# Reading an antibody interface on a Lachnospiraceae phage related protein

A small alanine near the end of a helix stands out on our target, a phage related protein from Lachnospiraceae: both chains of the starting antibody Fv converge on it. Every structure and outcome here is computed, and none comes from an experiment.

Target: MDSLQNVLESAGLPAQRGVYTGKKKPAAYYTFLRIMKNAAVNADDKRQGSREMYRVTLFSKADFEEQLEKTLEILEAAGYYINSVDTEEFETETGYWYVPITIEILKE

Starting design: VH: EVQLVESGGGVVQPGGSLRLSCVASGFTSSISIINWVRQAPGKGLEWVAFVLLGSPFTYYAESVRGRFTISRDDSKNTVFLQMDSLRPEDTAIYYCAKQESQILRGRRRITLKHWGQGTLVTVSS VL: QSALTQPASVSGSPGQSITISCTGTSSDVGELRQVSWYRQHPGEAPKAIIFDVSYRPSGISNRFSGSKFGNTASLTISGLQAEDEADYYCAAYVNPQILLFGGGTKVTVL

Here is the predicted structure of the unmutated complex.
Amino acid sequence: MDSLQNVLESAGLPAQRGVYTGKKKPAAYYTFLRIMKNAAVNADDKRQGSREMYRVTLFSKADFEEQLEKTLEILEAAGYYINSVDTEEFETETGYWYVPITIEILKE
Amino acid sequence: EVQLVESGGGVVQPGGSLRLSCVASGFTSSISIINWVRQAPGKGLEWVAFVLLGSPFTYYAESVRGRFTISRDDSKNTVFLQMDSLRPEDTAIYYCAKQESQILRGRRRITLKHWGQGTLVTVSS
Amino acid sequence: QSALTQPASVSGSPGQSITISCTGTSSDVGELRQVSWYRQHPGEAPKAIIFDVSYRPSGISNRFSGSKFGNTASLTISGLQAEDEADYYCAAYVNPQILLFGGGTKVTVL
Repeated sequence: MDSLQNVLESAGLPAQRGVYTGKKKPAAYYTFLRIMKNAAVNADDKRQGSREMYRVTLFSKADFEEQLEKTLEILEAAGYYINSVDTEEFETETGYWYVPITIEILKE
Repeated sequence: EVQLVESGGGVVQPGGSLRLSCVASGFTSSISIINWVRQAPGKGLEWVAFVLLGSPFTYYAESVRGRFTISRDDSKNTVFLQMDSLRPEDTAIYYCAKQESQILRGRRRITLKHWGQGTLVTVSS
Repeated sequence: QSALTQPASVSGSPGQSITISCTGTSSDVGELRQVSWYRQHPGEAPKAIIFDVSYRPSGISNRFSGSKFGNTASLTISGLQAEDEADYYCAAYVNPQILLFGGGTKVTVL
């Protein structure tokens, strides 16, 4: 399975775990972090693998709608469920729009 | 506006091969999810394969895995379905269908909204 | 591949309401995600009539409605008309890459 960083970068933007630490931020980029990892157990108590949840945030100085759709399609194609897409916000200090996305994957 | 046209169907003997194509037009995204769905005569719909244009992601139904292969020409918005080792049970109309989505109140909602008219594949002696 | 279970046929008289069920099993399918419904008239490609359980695409009559309770989705056709005679398929995602169809229901208008 490709790492989440590699999956996000296949959408054409740089991705960095946690926060973006470079001195010059790109015009658009992702951050991501794992927000939960639990064992996946069905009703008969047999272990089916693990469930992981991630927060992915798309940052963009320009209109983001096309890139957002690409992001969601690539995540789904890589096996991630899209749990939610939060309302976009504009961060006036930096001039970026950002869109938080919560995703989930079931790993065996 | 969005149009999908399948072609390449025909009659082939068991063990033979065919290559179907699906030409998509009328949408602005450089990336799109296309599905192949087939329907045997007098039977129901069966999902066959998934492809994300502009990426390497492809998936196949178990009934066709190892025998069918998707390829693509992204410059022409064309998906190909290479069908090898064909069996009589592969006889069907093959549709390509495009996923559409929208985000409302934080939920991604999807459907196969656009379908081609299908191309008939007959596998018989 | 696991199937969604639909009745083979449902019939009704003009003006009546009918309901078609679509049931997944938790052991085979897991949670039904985004159930959709497709209508297919003879000789035609399928047409989406409901998506994400209860939403209608533009141009679909409000006589079509959808719901979900537990692991069963339902399509209801009210005010049944002759043009509603068709095959109807439910579909759902089992995981993000795989779309599963039900076996289909033939609707007959008496």

Numbering runs sequentially along each chain, without an antibody scheme. Each variant is built on the best design so far, called the template, and replaces it only if predicted to be better.

## Around target Tyr81 and Ala77

The backbone of light-chain Val94, in CDR-L3, hydrogen-bonds to target Tyr81. Would changing valine 94 to phenylalanine improve on the template?

Prediction: No, a setback. Phe94 makes no lasting contact, perhaps because accommodating the ring shifts the backbone.

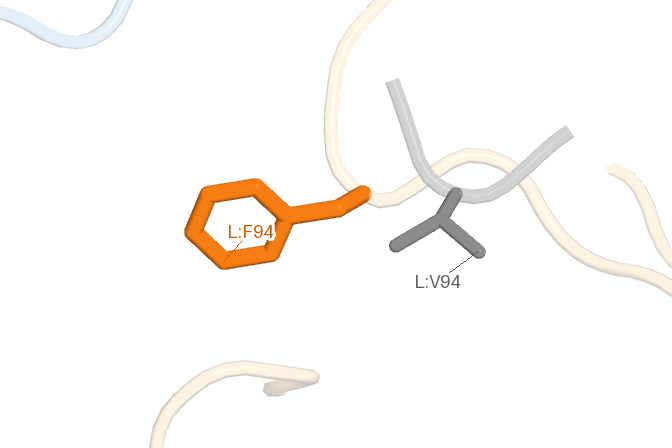
Light-chain valine 94 to phenylalanine, old side chain gray and new orange, with no target residue (blue elsewhere) close enough to draw. Only one of the repeated predictions is pictured each time, with dashes for its possible hydrogen bonds; the discussion ignores those that don't recur across predictions.

Heavy-chain Phe57, in CDR-H2, rests against target Ala77 and Ala78. Does changing phenylalanine 57 to aspartate make the antibody bind more tightly?

Prediction: No, far less tightly. No reliable pose emerges, but a short, charged side chain is plausibly a poor cover for two methyl groups.

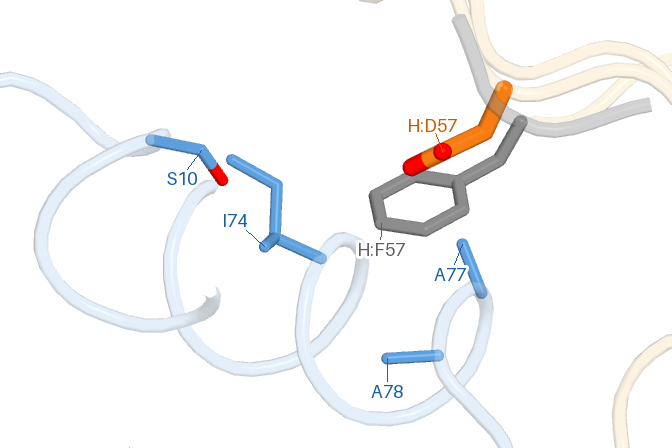
Heavy-chain phenylalanine 57 to aspartate, with target Ala77 and Ala78.

Over those same alanines, does changing heavy-chain phenylalanine 57 to tyrosine leave the target held more firmly?

Prediction: Yes, more firmly, and Tyr57 joins the template. The ring still covers both alanines and adds a hydrogen bond to target Asp2. That bond may help, though it does not persist in later models.

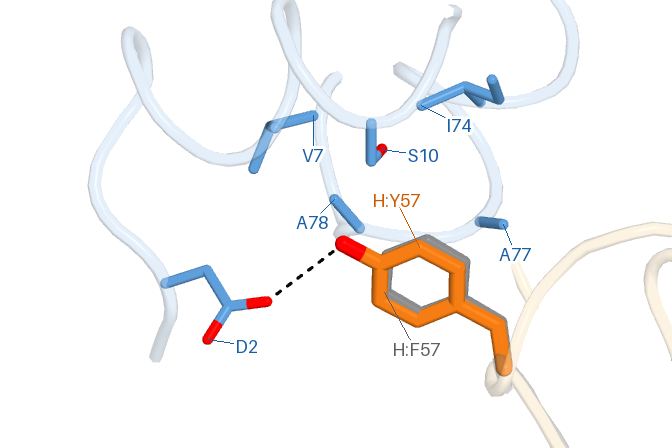
Heavy-chain phenylalanine 57 to tyrosine, with target Asp2, Ala77 and Ala78.

## Along the target helix

Heavy-chain Ile110, in CDR-H3, only grazes target Glu76. How does changing isoleucine 110 to lysine affect affinity?

Prediction: It probably raises it, and Lys110 is kept. Its new salt bridge with Glu76 seems to outweigh a lost hydrogen bond between heavy-chain Ser101 and target Glu69.

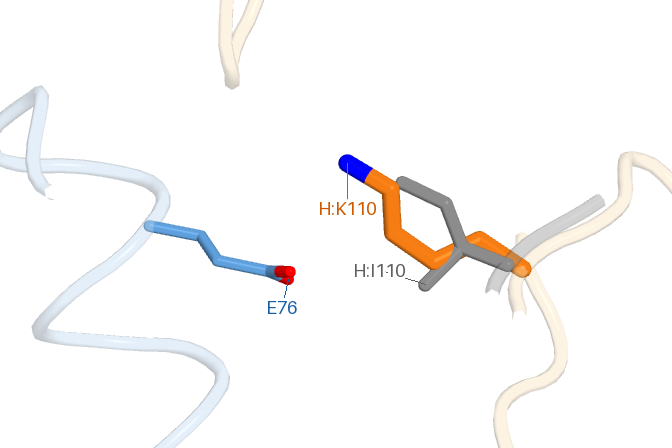
Heavy-chain isoleucine 110 to lysine, with target Glu76.

Heavy-chain Tyr57 covers the alanine pair, while light-chain Gln97 touches target Ala77 and hydrogen-bonds to its backbone. Would one anticipate weaker binding from changing tyrosine 57 to phenylalanine and glutamine 97 to arginine?

Prediction: Yes, weaker. Phe57 retains both alanines and Arg97 meets target Ala77 and Gly79, but the Ala77 backbone loses its bonds from Gln97 and heavy-chain Tyr59. Those losses may matter, though neither substitution is isolated here.

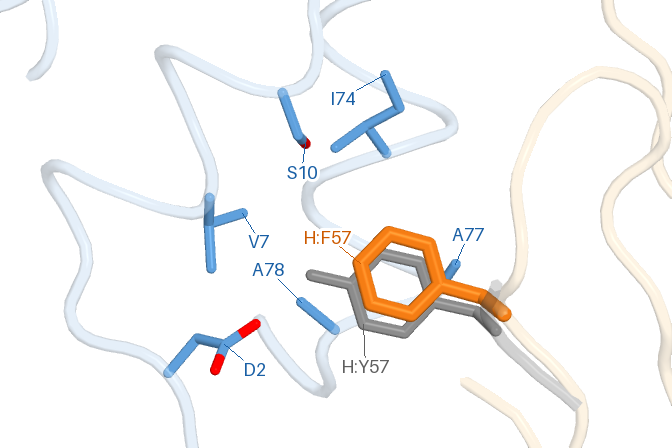
Heavy-chain tyrosine 57 to phenylalanine, with target Ala77 and Ala78.

Does changing heavy-chain tyrosine 57 to leucine, over the same alanine pair, hurt binding?

Prediction: Yes, badly. Leu57 reaches only Ala77, suggesting that a branched hydrocarbon cannot replace the broad ring. New contacts from heavy-chain Ile31 and Arg108 to target Glu73 do not compensate.

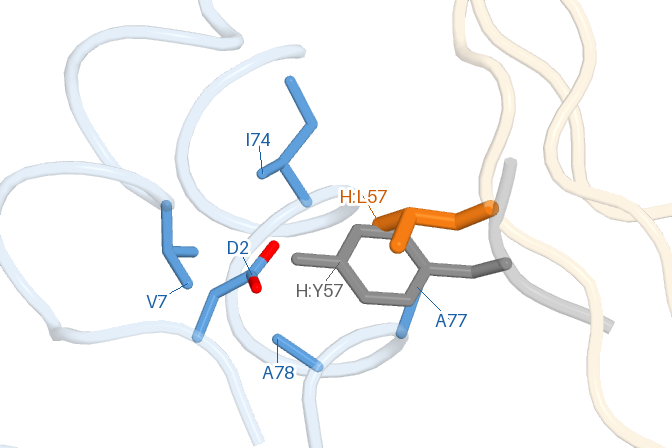
Heavy-chain tyrosine 57 to leucine, with target Ala77 and Ala78.

Heavy-chain Tyr57 lies on the alanines, and heavy-chain Lys110 pairs with target Glu76. Would changing tyrosine 57 to serine and lysine 110 to histidine improve the design?

Prediction: No, a large setback. Ser57 merely brushes Ala77, and His110 offers Glu76 a hydrogen bond in place of the salt bridge; either could be costly. Target Glu73 gains a salt bridge with heavy-chain Arg108 but loses heavy-chain Ile33.

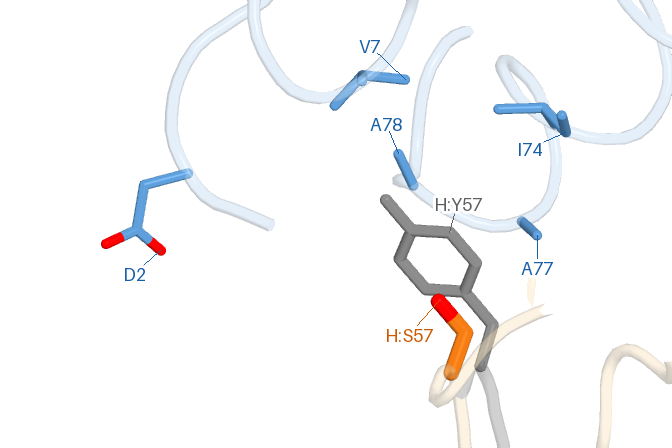
Heavy-chain tyrosine 57 to serine, with target Ala77 and Ala78.

Heavy-chain Ile31, in CDR-H1, leans on target Lys70 and Ile74. Does changing isoleucine 31 to valine tighten binding?

Prediction: No, it is about as tight. Val31 keeps Lys70 and trades Ile74 for target Glu73, apparently an even exchange.

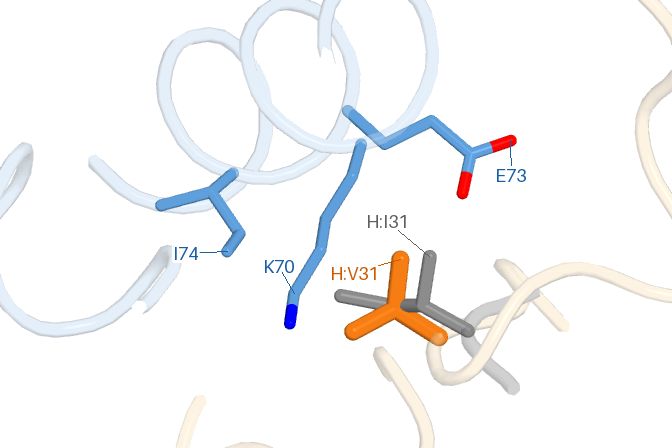
Heavy-chain isoleucine 31 to valine, with target Lys70, Glu73 and Ile74.

## The helix end and adjoining loop

Heavy-chain Tyr57 spans the alanines, while light-chain Asn95 skims target Tyr81. Does changing tyrosine 57 to methionine and asparagine 95 to tyrosine give a firmer hold?

Prediction: No, a far weaker one. Met57 touches both alanines, Tyr95 still only skims Tyr81, and light-chain Gln97 loses its bond to target Ala77. Losing the ring at 57 is a plausible cause, but the substitutions cannot be separated.

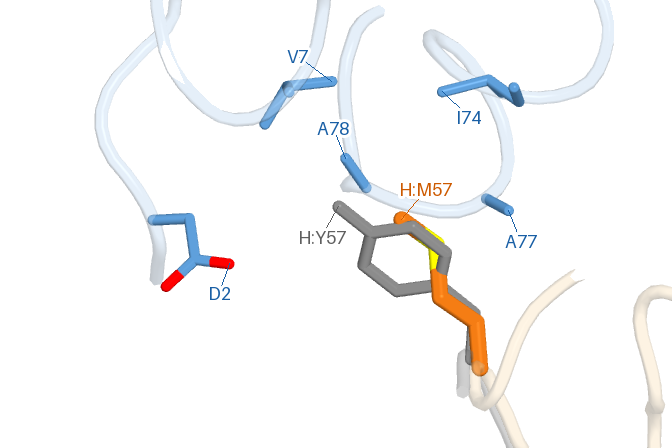
Heavy-chain tyrosine 57 to methionine, with target Ala77 and Ala78.

Light-chain Pro96 nestles against target Glu76, Gly79, Tyr80 and Tyr81. What does changing proline 96 to glutamate do to affinity?

Prediction: It probably lowers it. Glu96 loses Gly79 and Tyr80 and brings a negative charge beside Glu76. Repulsion and poorer fit likely outweigh a new bond from light-chain Gln97 to the Glu76 backbone.

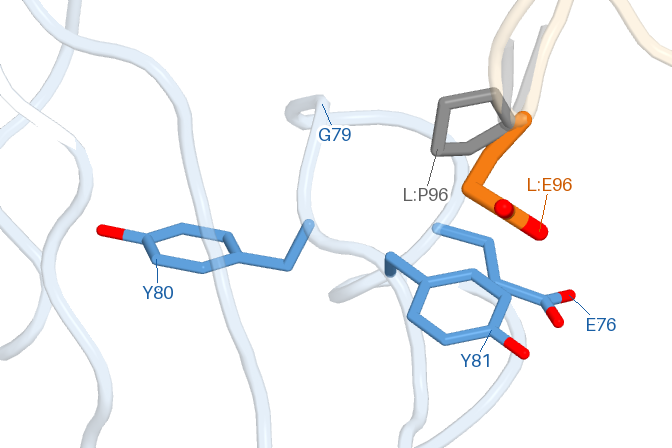
Light-chain proline 96 to glutamate, with target Glu76, Gly79, Tyr80 and Tyr81.

Heavy-chain Tyr59, in CDR-H2, hydrogen-bonds to the backbone of target Ala77. Should we expect weaker binding from changing tyrosine 59 to asparagine?

Prediction: No, comparable binding. Asn59 has no stable contact, and light-chain Gln97 shifts its packing from target Ala77 to Gly79. The bond may be dispensable, or offset by heavy-chain Arg108 pairing with target Glu73.

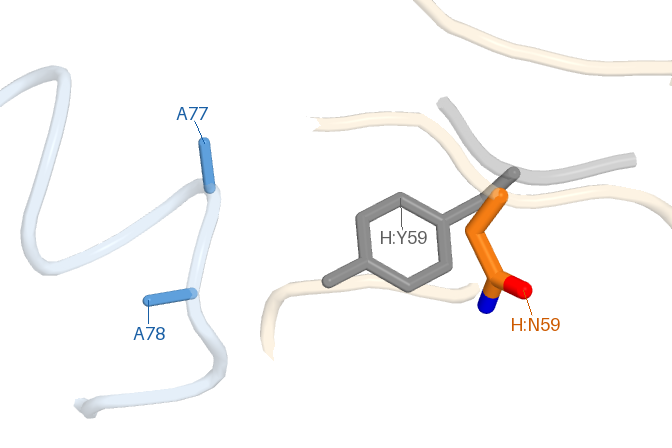
Heavy-chain tyrosine 59 to asparagine, with target Ala77 and Ala78.

## Between helix and strand

Heavy-chain Ile33 touches target Glu73. Heavy-chain Arg108 forms salt bridges with target Glu69 and Glu76 and lies against Leu72 and Ile82. Does changing isoleucine 33 to arginine and arginine 108 to tyrosine hurt binding?

Prediction: No, it helps, and both enter the template. Tyr108 fits against target Leu72, Glu73, Glu76 and Ile82 and hydrogen-bonds to Glu73, while Arg33 makes only glancing contact. Heavy-chain Ser29 and Ser30 gain bonds to target Glu69 and Glu66, respectively, as heavy-chain Tyr59 loses its bond. A hydroxyl-bearing ring may suit this partly greasy, partly acidic patch, with Arg33 preserving positive charge nearby, but neither earns the credit alone.

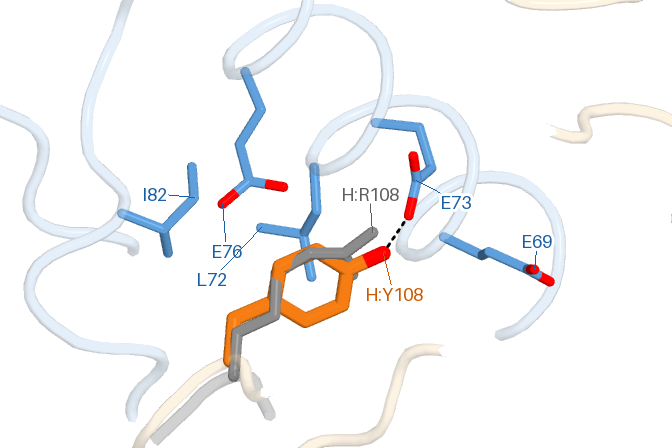
Heavy-chain arginine 108 to tyrosine, with target Leu72, Glu73, Glu76 and Ile82.

## Around the rim

Light-chain Val94 still bonds to target Tyr81 through its backbone. Would changing valine 94 to proline improve on the template?

Prediction: No, it is a lateral move. Pro94 loses the contact just as phenylalanine did, so that earlier setback may owe more to bulk than to the missing bond.

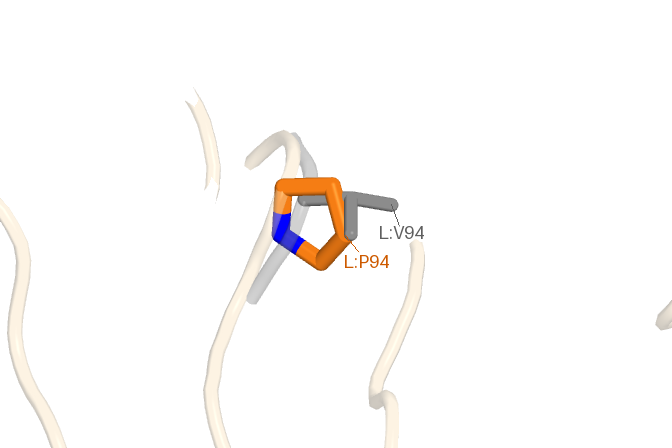
Light-chain valine 94 to proline, with no target residue close enough to draw.

Light-chain Gly30, in CDR-L1, has no consistent target contact. Does changing glycine 30 to alanine tighten binding?

Prediction: No, it stays about level. Ala30 also makes no lasting contact. Light-chain Arg33 loses a salt bridge with target Glu104, suggesting that this pair contributes little.

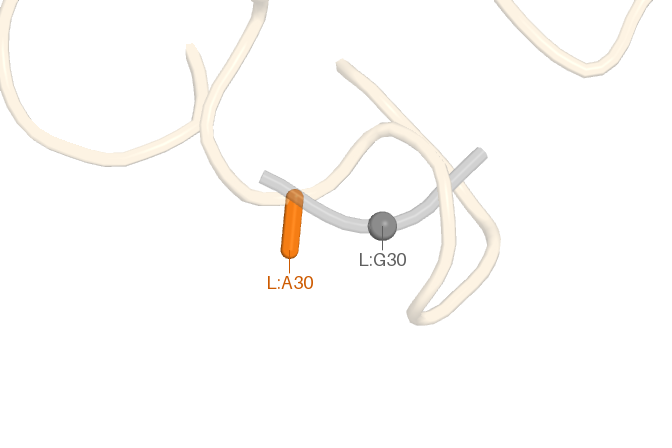
Light-chain glycine 30 to alanine, the old binder overlaid on the new pose, with no target residue nearby.

Heavy-chain Ile31 now touches target Glu69, Lys70, Glu73 and Ile74. In this setting, does changing isoleucine 31 to valine hold the target more firmly?

Prediction: No, about as firmly. Val31 keeps only Lys70 and Glu73, while heavy-chain Ser30 and Ser55 release target Glu66 and Ile74. The contacts do not explain this tolerance.

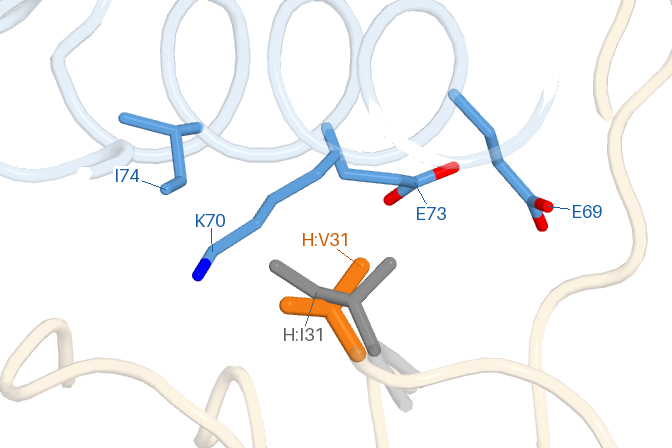
Heavy-chain isoleucine 31 to valine, with target Glu69, Lys70, Glu73 and Ile74.

Heavy-chain Ser55, in CDR-H2, sits against target Ile74. How does changing serine 55 to alanine affect affinity?

Prediction: It probably leaves it unchanged. Ala55 keeps the contact, so the hydroxyl seems unnecessary. Heavy-chain Tyr57 picks up target Ser10 and Ile74, while heavy-chain Leu52 loses target Ala77.

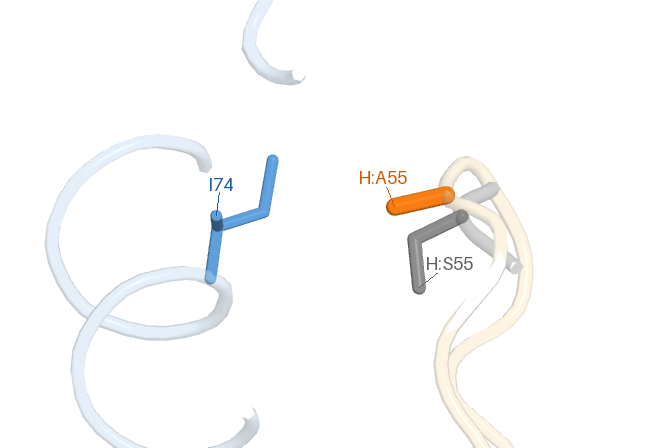
Heavy-chain serine 55 to alanine, with target Ile74.

Light-chain Gln97 bonds to the target's Ala77 backbone and touches Gly79. Would one anticipate weaker binding from changing glutamine 97 to glutamate?

Prediction: Yes, weaker. Glu97 keeps Gly79 but loses the bond, probably because a carboxylate, unlike an amide, cannot donate a hydrogen to a backbone carbonyl.

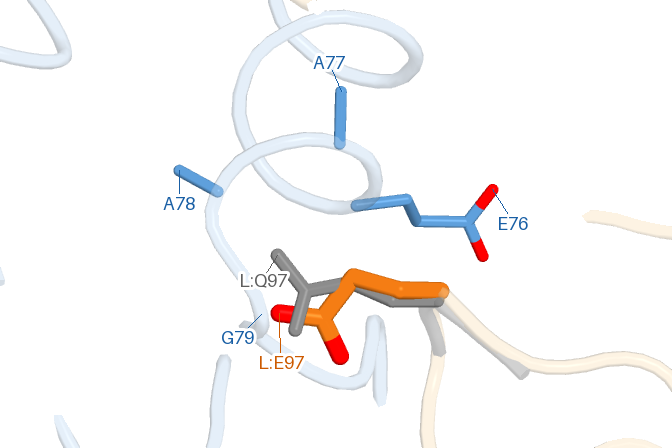
Light-chain glutamine 97 to glutamate, with target Ala77 and Gly79.

## The whole interface

The best design, predicted to be far better than the start, carries heavy-chain Arg33, Tyr57, Tyr108 and Lys110.

Final design: VH: EVQLVESGGGVVQPGGSLRLSCVASGFTSSISRINWVRQAPGKGLEWVAFVLLGSPYTYYAESVRGRFTISRDDSKNTVFLQMDSLRPEDTAIYYCAKQESQILRGRYRKTLKHWGQGTLVTVSS VL: QSALTQPASVSGSPGQSITISCTGTSSDVGELRQVSWYRQHPGEAPKAIIFDVSYRPSGISNRFSGSKFGNTASLTISGLQAEDEADYYCAAYVNPQILLFGGGTKVTVL

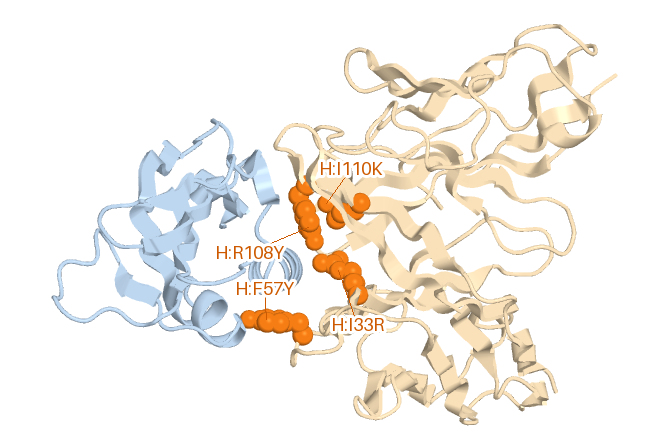
The final complex, target pale blue and binder pale orange, with substituted side chains as orange spheres.

The predictions favor an aromatic ring, preferably tyrosine, at heavy-chain 57 over target Ala77 and Ala78, and a positive charge at heavy-chain 110 beside target Glu76. They also favor heavy-chain Tyr108 between helix and strand, together with heavy-chain Arg33. On the light chain, they prefer Pro96 against the target loop and Gln97 bonding to the target backbone.

Heavy-chain 31, 55 and 59 tolerate the substitutions tried. The models argue against losing the ring at heavy-chain 57, placing a bulky ring at light-chain 94, or putting acidic side chains at light-chain 96 or 97.